Sequence changes in an antibody Fv modelled against a bacterial PH domain-containing protein

Target sequence: MHITKVRARDVRRDKHADRVSGVLLLETESGQISLNVTAPAKEASDDALWLDALRQLRRLPEFRRDVTRITLAASALDGMCAEA

Starting Fv sequence: VH: EVQLQQSGPELVQPGASVKISCKTSGYTFTRKIMHWVKQSHGKSLEWIGGIRPARGDASYKQSFKDKATLTVDKSSSTAYMELNSLTSEDSAVYYCATRSSRYWGQGTLVTVSA VL: DILLTQSPAILSVSPGERVSFSCRASQSIYQLLHWFQQRINGSPRLLIEYASNLASGIPSRFSGSGSGTDFTLTINSVESEDIADYYCQQHLIFRSTFGSGTKLEIK

Predicted starting complex, target first:
Amino acid sequence: MHITKVRARDVRRDKHADRVSGVLLLETESGQISLNVTAPAKEASDDALWLDALRQLRRLPEFRRDVTRITLAASALDGMCAEA
Amino acid sequence: EVQLQQSGPELVQPGASVKISCKTSGYTFTRKIMHWVKQSHGKSLEWIGGIRPARGDASYKQSFKDKATLTVDKSSSTAYMELNSLTSEDSAVYYCATRSSRYWGQGTLVTVSA
Amino acid sequence: DILLTQSPAILSVSPGERVSFSCRASQSIYQLLHWFQQRINGSPRLLIEYASNLASGIPSRFSGSGSGTDFTLTINSVESEDIADYYCQQHLIFRSTFGSGTKLEIK
Repeated sequence: MHITKVRARDVRRDKHADRVSGVLLLETESGQISLNVTAPAKEASDDALWLDALRQLRRLPEFRRDVTRITLAASALDGMCAEA
Repeated sequence: EVQLQQSGPELVQPGASVKISCKTSGYTFTRKIMHWVKQSHGKSLEWIGGIRPARGDASYKQSFKDKATLTVDKSSSTAYMELNSLTSEDSAVYYCATRSSRYWGQGTLVTVSA
Repeated sequence: DILLTQSPAILSVSPGERVSFSCRASQSIYQLLHWFQQRINGSPRLLIEYASNLASGIPSRFSGSGSGTDFTLTINSVESEDIADYYCQQHLIFRSTFGSGTKLEIK
């Protein structure tokens, strides 16, 4: 899987649960992948949500044995911004 | 050809502020994150923070949150870092670089006099 | 933060020798590690991207290997122009971190 672009959508803070959640859209060579992501609000950042997406991806059968199958373009994270 | 051209050396008094510029050319300024890096004499590289030019939002290393302010001017494709309340601990070379680290500015020497 | 530990702090070798630099990450960064050279009074120069991909214009005597937490930069046959400091940098997350560096000296 080669990820060329990561974008964030619908990023919301749940003050009651003290968490941030959102949707990451991963553009890959074979198409777009959408992941629901969350992180504790104290640690919430684009990095925390992105790391949650990676954690979910590496649990997939094809990646659990060889995490090197996940690659990123050099600018893939440059466009990771919350958008409405 | 990509270029990151930084402003010239600064000699400043303790307590002053300095604003370093990083003028870019040869790529779409708003599509790449700009990073700033500190290197004290004889020491390693230290990440200060980064800014998304399209949004103008910045993220900082904790130790620099009260020291540095990152801004951009999209119309001139220029990134800025302002350092406030300067002390001798802030004397260093400061670099701008794209997040990919493929392109680096030439560095700006900041010297805080006694 | 993702901590990068470089070892050794200093490597001292003769011209023509093979030398290896180590970088260890505090958590898996997959292959998202870059290596840099910095000569005295110079800006950092990208050598290797994504652990093993030689950057444009870099001599083929440089190579990189590793994934996960353990990474190696190798100079197959050291030349005098290779006297420099060498750094690793992680690119997994927005908040970048650098290793402490390894100084290469030529005997």

The site considered on this bacterial PH domain-containing protein lies between E43 and A84 and includes helices, loops and a short strand at I70 to L72. Binder residues are labelled VH or VL and numbered sequentially along each chain; unlabelled residues belong to the target. All structures and effects on binding are computed, not measured. The starting Fv, the first incumbent, has no reliably predicted placement on the target.

The first design, R to M at VH position 52 with L to F at VL position 32, points to a predicted loss of affinity. The changes lie in CDR-H2 and CDR-L1. Neither this Fv nor its parent docks convincingly, so contacts cannot explain the result, and both changes are dropped.

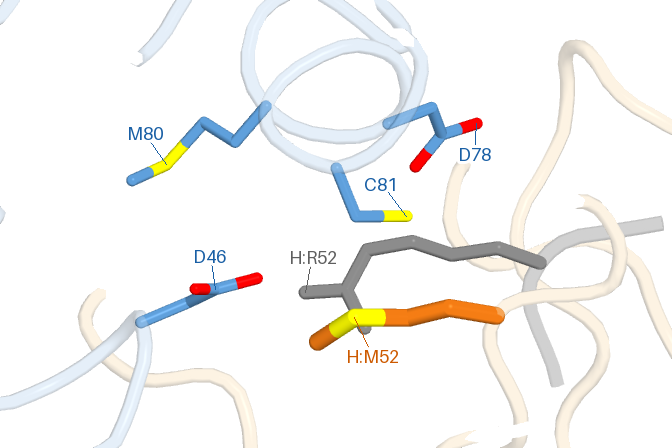
R to M at VH 52 is shown with D46, D78, M80 and C81, with the old side chain gray, the new one orange and target residues blue. Throughout, dashed lines are the polar contacts of just the one model drawn; the discussion ignores those that don't recur across predictions.

For S to T at VH position 100 with Q to F at VL position 31, predicted binding worsens. CDR-H3 gains a methyl group and CDR-L1 an aromatic ring, but the placement remains too uncertain to interpret. The incumbent stays.

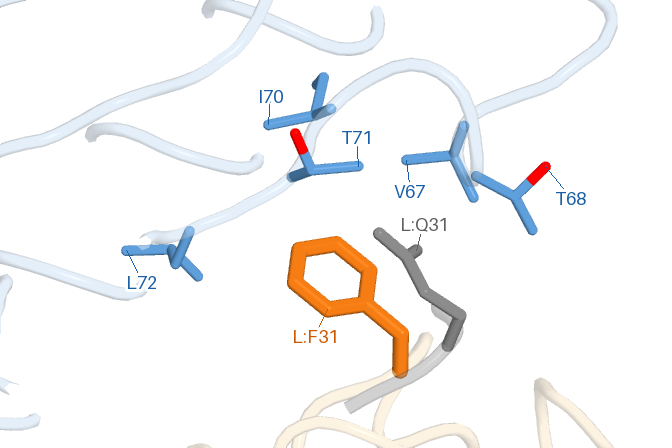
Q to F at VL 31 is shown with V67, T68 and I70 to L72.

With Q to S at VL position 31, predicted binding stays about where it was. A shorter polar side chain leaves the interface undefined, and the change is not kept.

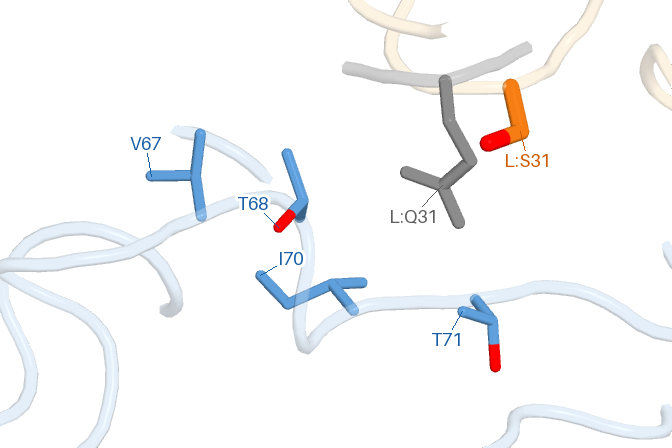
Q to S at VL 31 is shown with V67, T68, I70 and T71.

If the binder takes R to W at VH position 102 and Q to V at VL position 31, its complex is predicted to form far more readily. A defined pose emerges, with VL V31 against T68, whose methyl group plausibly suits a small hydrophobic partner. VH W102, in CDR-H3, has no consistent contact with the target, so any contribution is probably indirect. The changes cannot be credited separately, and both enter the incumbent.

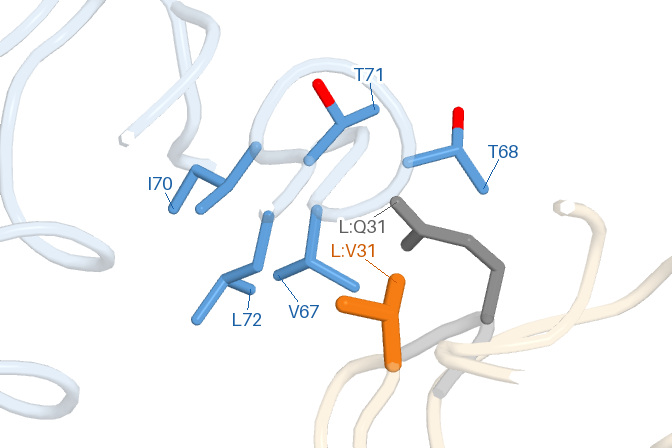
Q to V at VL 31 is shown with V67, T68 and I70 to L72.

Changing L to R at VL position 92 and I to H at VL position 93 signals a large predicted loss of affinity. In the incumbent's CDR-L3, VL L92 rests on D47 and L51, while VL I93 contacts D46, D47, W50, L77 and M80 and hydrogen-bonds to D47 through its backbone. The variant has no dependable pose and is discarded. Despite the nearby acids, this patch seems to prefer aliphatic side chains to polar ones.

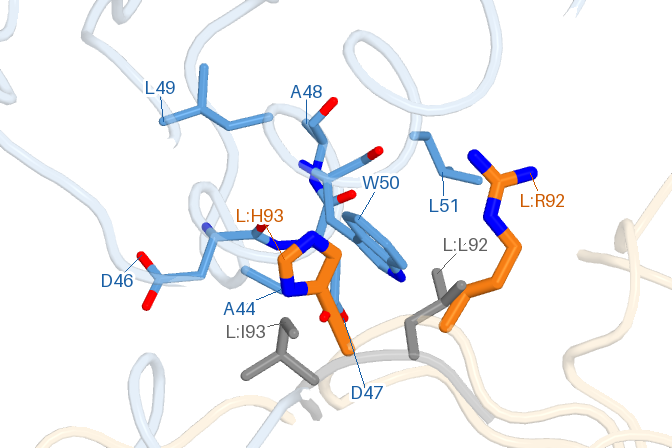
L to R at VL 92 and I to H at VL 93 are overlaid on the earlier pose, with D46, D47, W50 and L51.

For A to G at VH position 54 with S to P at VH position 59, predicted binding improves. Within CDR-H2, VH A54 lies against A82, whereas the glycine only grazes E83. VH S59 hardly reaches A44, whereas the proline packs against both E43 and A44. The proline ring may add surface and stiffen the backbone, although neither change is tested alone. Both are carried forward.

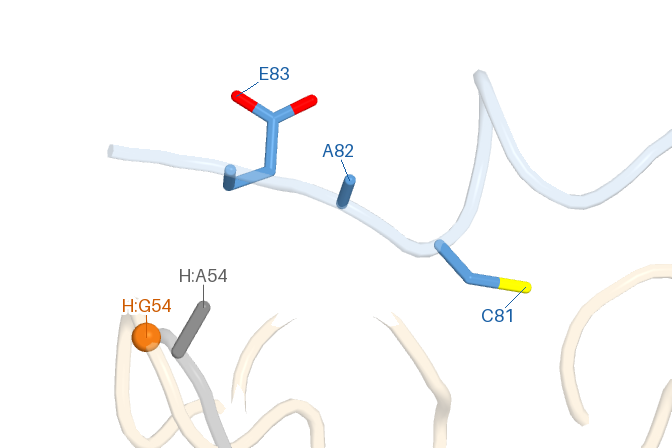
A to G at VH 54 is shown with C81, A82 and E83.

With R to S at VH position 31 and I to Q at VH position 33, predicted binding goes down. In CDR-H1, VH R31 brushes C81 and A82, and the serine brushes only A82. The glutamine keeps the isoleucine's contact with C81, and VH R52 gains one with A82. A polar amide may be a poorer partner for cysteine, but the contacts give no clear explanation. The incumbent stands.

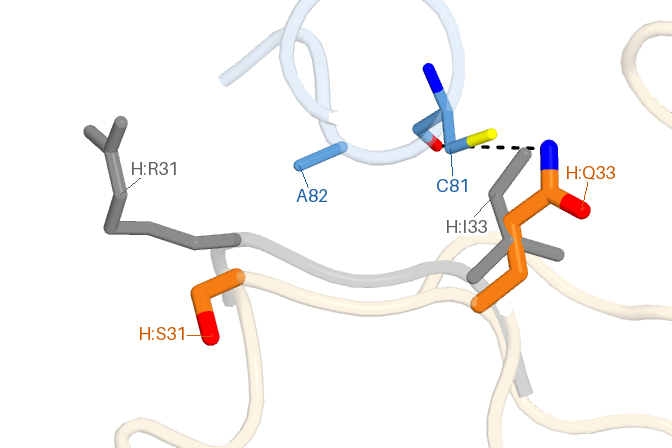
R to S at VH 31 and I to Q at VH 33 are shown with C81 and A82.

If the binder takes R to S at VH position 31 and W to R at VH position 102, its complex is predicted to form far less readily. The pose becomes uncertain, although VH R31 only skims the target and VH W102 has no stable contact. Because the preceding design keeps a pose with the same serine, suspicion falls on the loss of tryptophan, which may support the shape of CDR-H3. Neither change is kept.

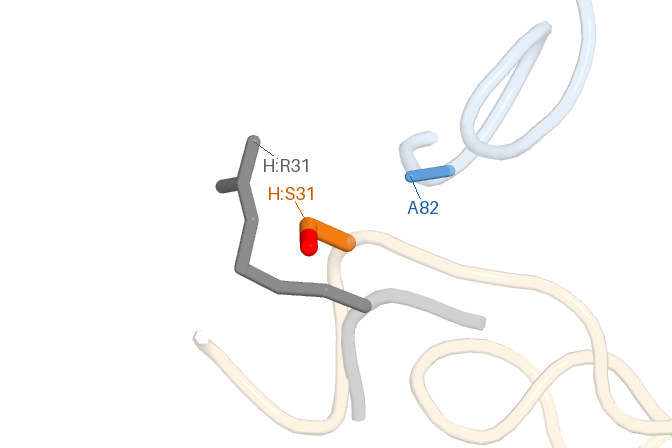
R to S at VH 31 is shown with A82.

Changing N to F at VL position 53 and L to V at VL position 92 points to a large predicted loss of affinity. VL N53, in CDR-L2, hydrogen-bonds to the backbone of L72, which a phenyl ring cannot do. Valine may also be too short to reproduce the packing of VL L92 on D47 and L51. Either could explain why no reliable pose remains, and the pair is rejected.

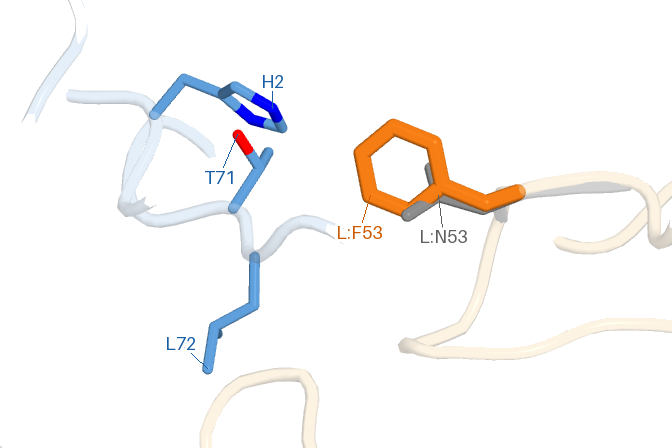
N to F at VL 53 is overlaid on the earlier pose, with H2, T71 and L72.

For A to L at VL position 51, predicted binding improves. The CDR-L2 alanine makes no lasting contact, but the longer leucine reaches T68. In addition, VL Y30 gains packing on V67, and VL V31 renews its contact with T68. Leucine appears to fill spare room and help seat the neighbouring CDR-L1. This design becomes the incumbent.

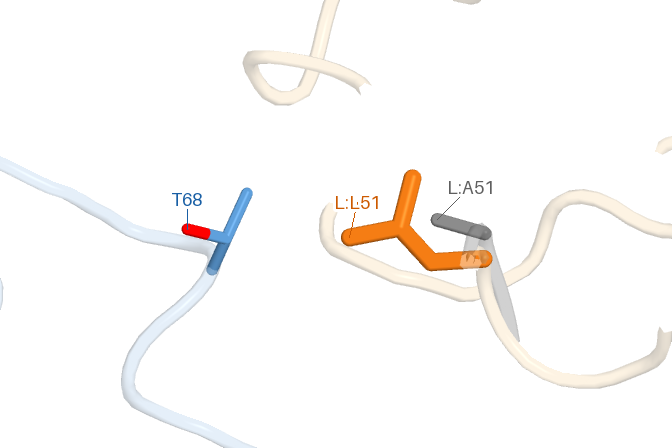
A to L at VL 51 is shown with T68.

With L to V at VL position 32, predicted binding goes down sharply. The leucine lightly touches W50, L54 and L72; the valine settles on L72, and the pose shifts. VH I33 now meets D78, and VL Y30 meets I70 and hydrogen-bonds to the L54 backbone. However, VH R52 loses its salt bridge to D46, and VH P59 leaves E43 and A44. The leucine may act as a spacer that aligns the Fv, and it is retained.

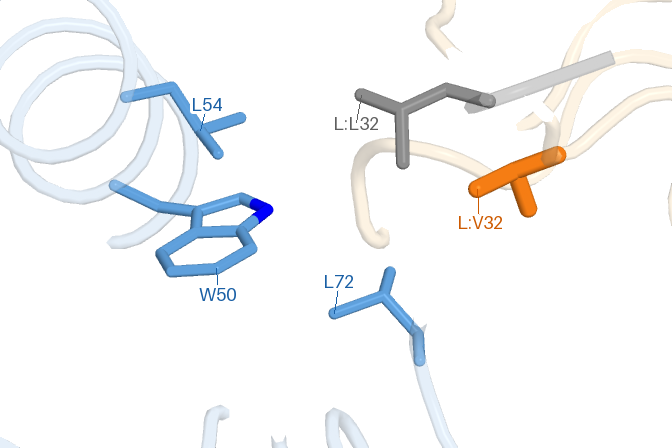
L to V at VL 32 is shown with W50, L54 and L72.

If the binder takes R to L at VH position 55 and S to R at VH position 100, its complex is predicted to form far less readily. VH R55 grazes E83 and A84, and the leucine only E83. At VH 100, a hydrogen bond to D78 gives way to a salt bridge with D47 and packing on L77. Meanwhile VH I33 loses C81, VH P59 loses E43, and VH R52 loses its hydrogen bond to the M80 backbone. The bulky arginine may displace these contacts despite its complementary charge. The incumbent stays.

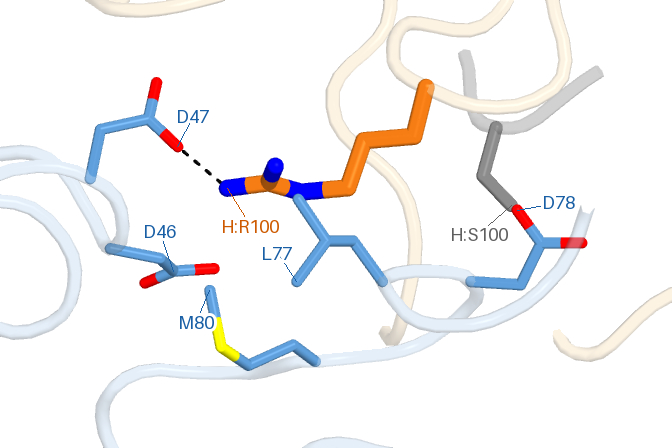
S to R at VH 100 is shown with D47, L77, D78 and M80, with the earlier binder overlaid on the new pose.

Changing Y to V at VL position 50 signals a large predicted loss of affinity. The CDR-L2 tyrosine covers L72, A73 and A74, whereas valine scarcely reaches L72 and A74. New contacts join VH S100 to S75 and VL H91 to A74, but VH I33 leaves C81 and VH P59 leaves E43 and A44. A broad ring seems to suit this stretch and to steady distant contacts, and the tyrosine remains.

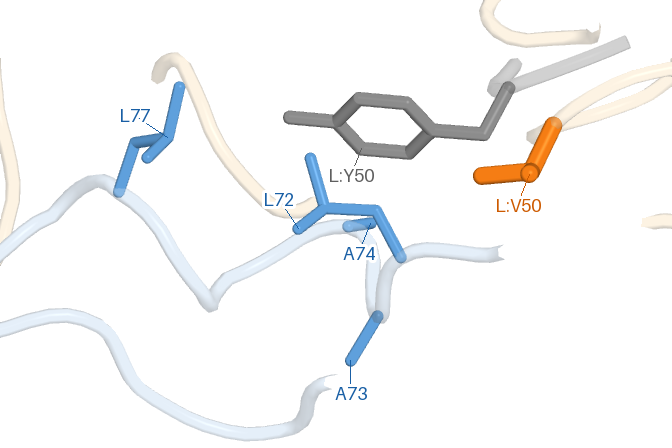
Y to V at VL 50 is shown with L72, A73, A74 and L77.

For L to G at VL position 92 with F to M at VL position 94, predicted binding worsens. Glycine trades packing on D47 and L51 for glancing contact with D47 and L77. Methionine preserves the backbone hydrogen bond to D47 but lacks the phenylalanine's packing on D46. Reduced coverage by CDR-L3 is the likely cost, and the design is set aside.

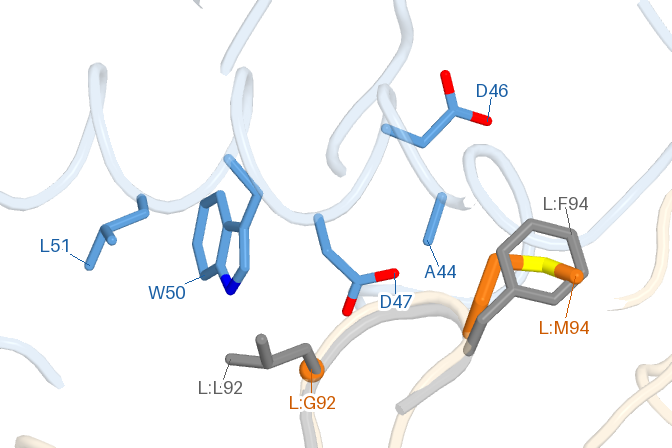
L to G at VL 92 and F to M at VL 94 are shown with D46, D47, W50 and L51.

With P to Y at VH position 59 and Y to V at VL position 50, predicted binding falls steeply. The new VH tyrosine meets S45 instead of E43 and A44, and the valine again only skims L72 and A74. The pose shifts: VH K65 loses its salt bridge to E43, VL Y30 moves from L54 to I70, and VL V31 from I70 to T71. Since the valine alone is already very costly, the effect at VH 59 is unresolved. Neither change is adopted.

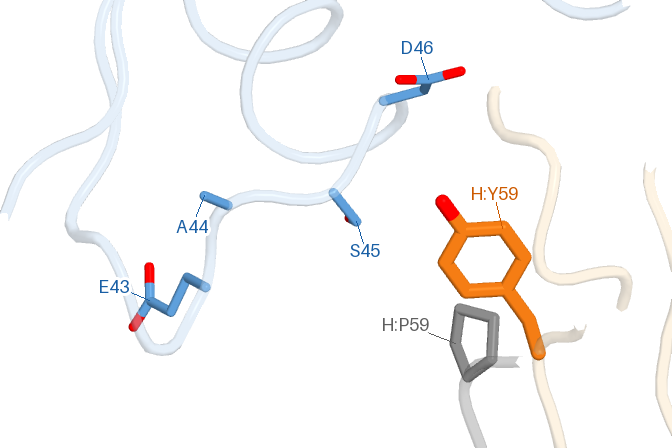
P to Y at VH 59 is shown with E43, A44, S45 and D46.

The best design overall carries VH G54, P59 and W102 with VL V31 and L51, and is predicted to bind far better than the start, through a confidently modelled interface.

Final Fv sequence: VH: EVQLQQSGPELVQPGASVKISCKTSGYTFTRKIMHWVKQSHGKSLEWIGGIRPGRGDAPYKQSFKDKATLTVDKSSSTAYMELNSLTSEDSAVYYCATRSSWYWGQGTLVTVSA VL: DILLTQSPAILSVSPGERVSFSCRASQSIYVLLHWFQQRINGSPRLLIEYLSNLASGIPSRFSGSGSGTDFTLTINSVESEDIADYYCQQHLIFRSTFGSGTKLEIK

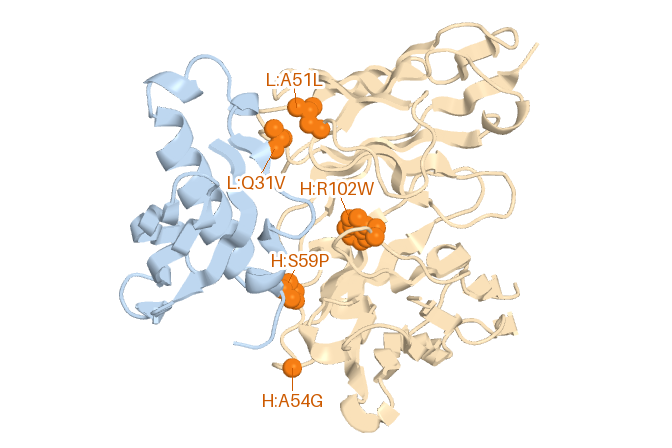
The final complex is shown with the target pale blue, the binder pale orange and side chains that differ from the start as orange spheres.

The predictions favor substantial hydrophobic side chains at VL 92 to 94, covering the helical surface around D46, D47, W50 and L51 while the CDR-L3 backbone hydrogen-bonds to D47. From V67 to A74, they favor aliphatic residues at VL 31 and 51, tyrosine at VL 50 and probably a hydrogen-bonding amide at VL 53, with VL Y30 packing alongside and leucine kept at VL 32. In the favored pose, VH R52 and K65 pair with D46 and E43, the small VH S100 hydrogen-bonds to D78, and VH I33 and P59 supply nonpolar packing. VH W102 appears worth keeping despite lacking steady contact. The predictions disfavor shortening VL 32 or 50, and designs that make CDR-L3 smaller or more polar or gain a salt bridge at the expense of established contacts.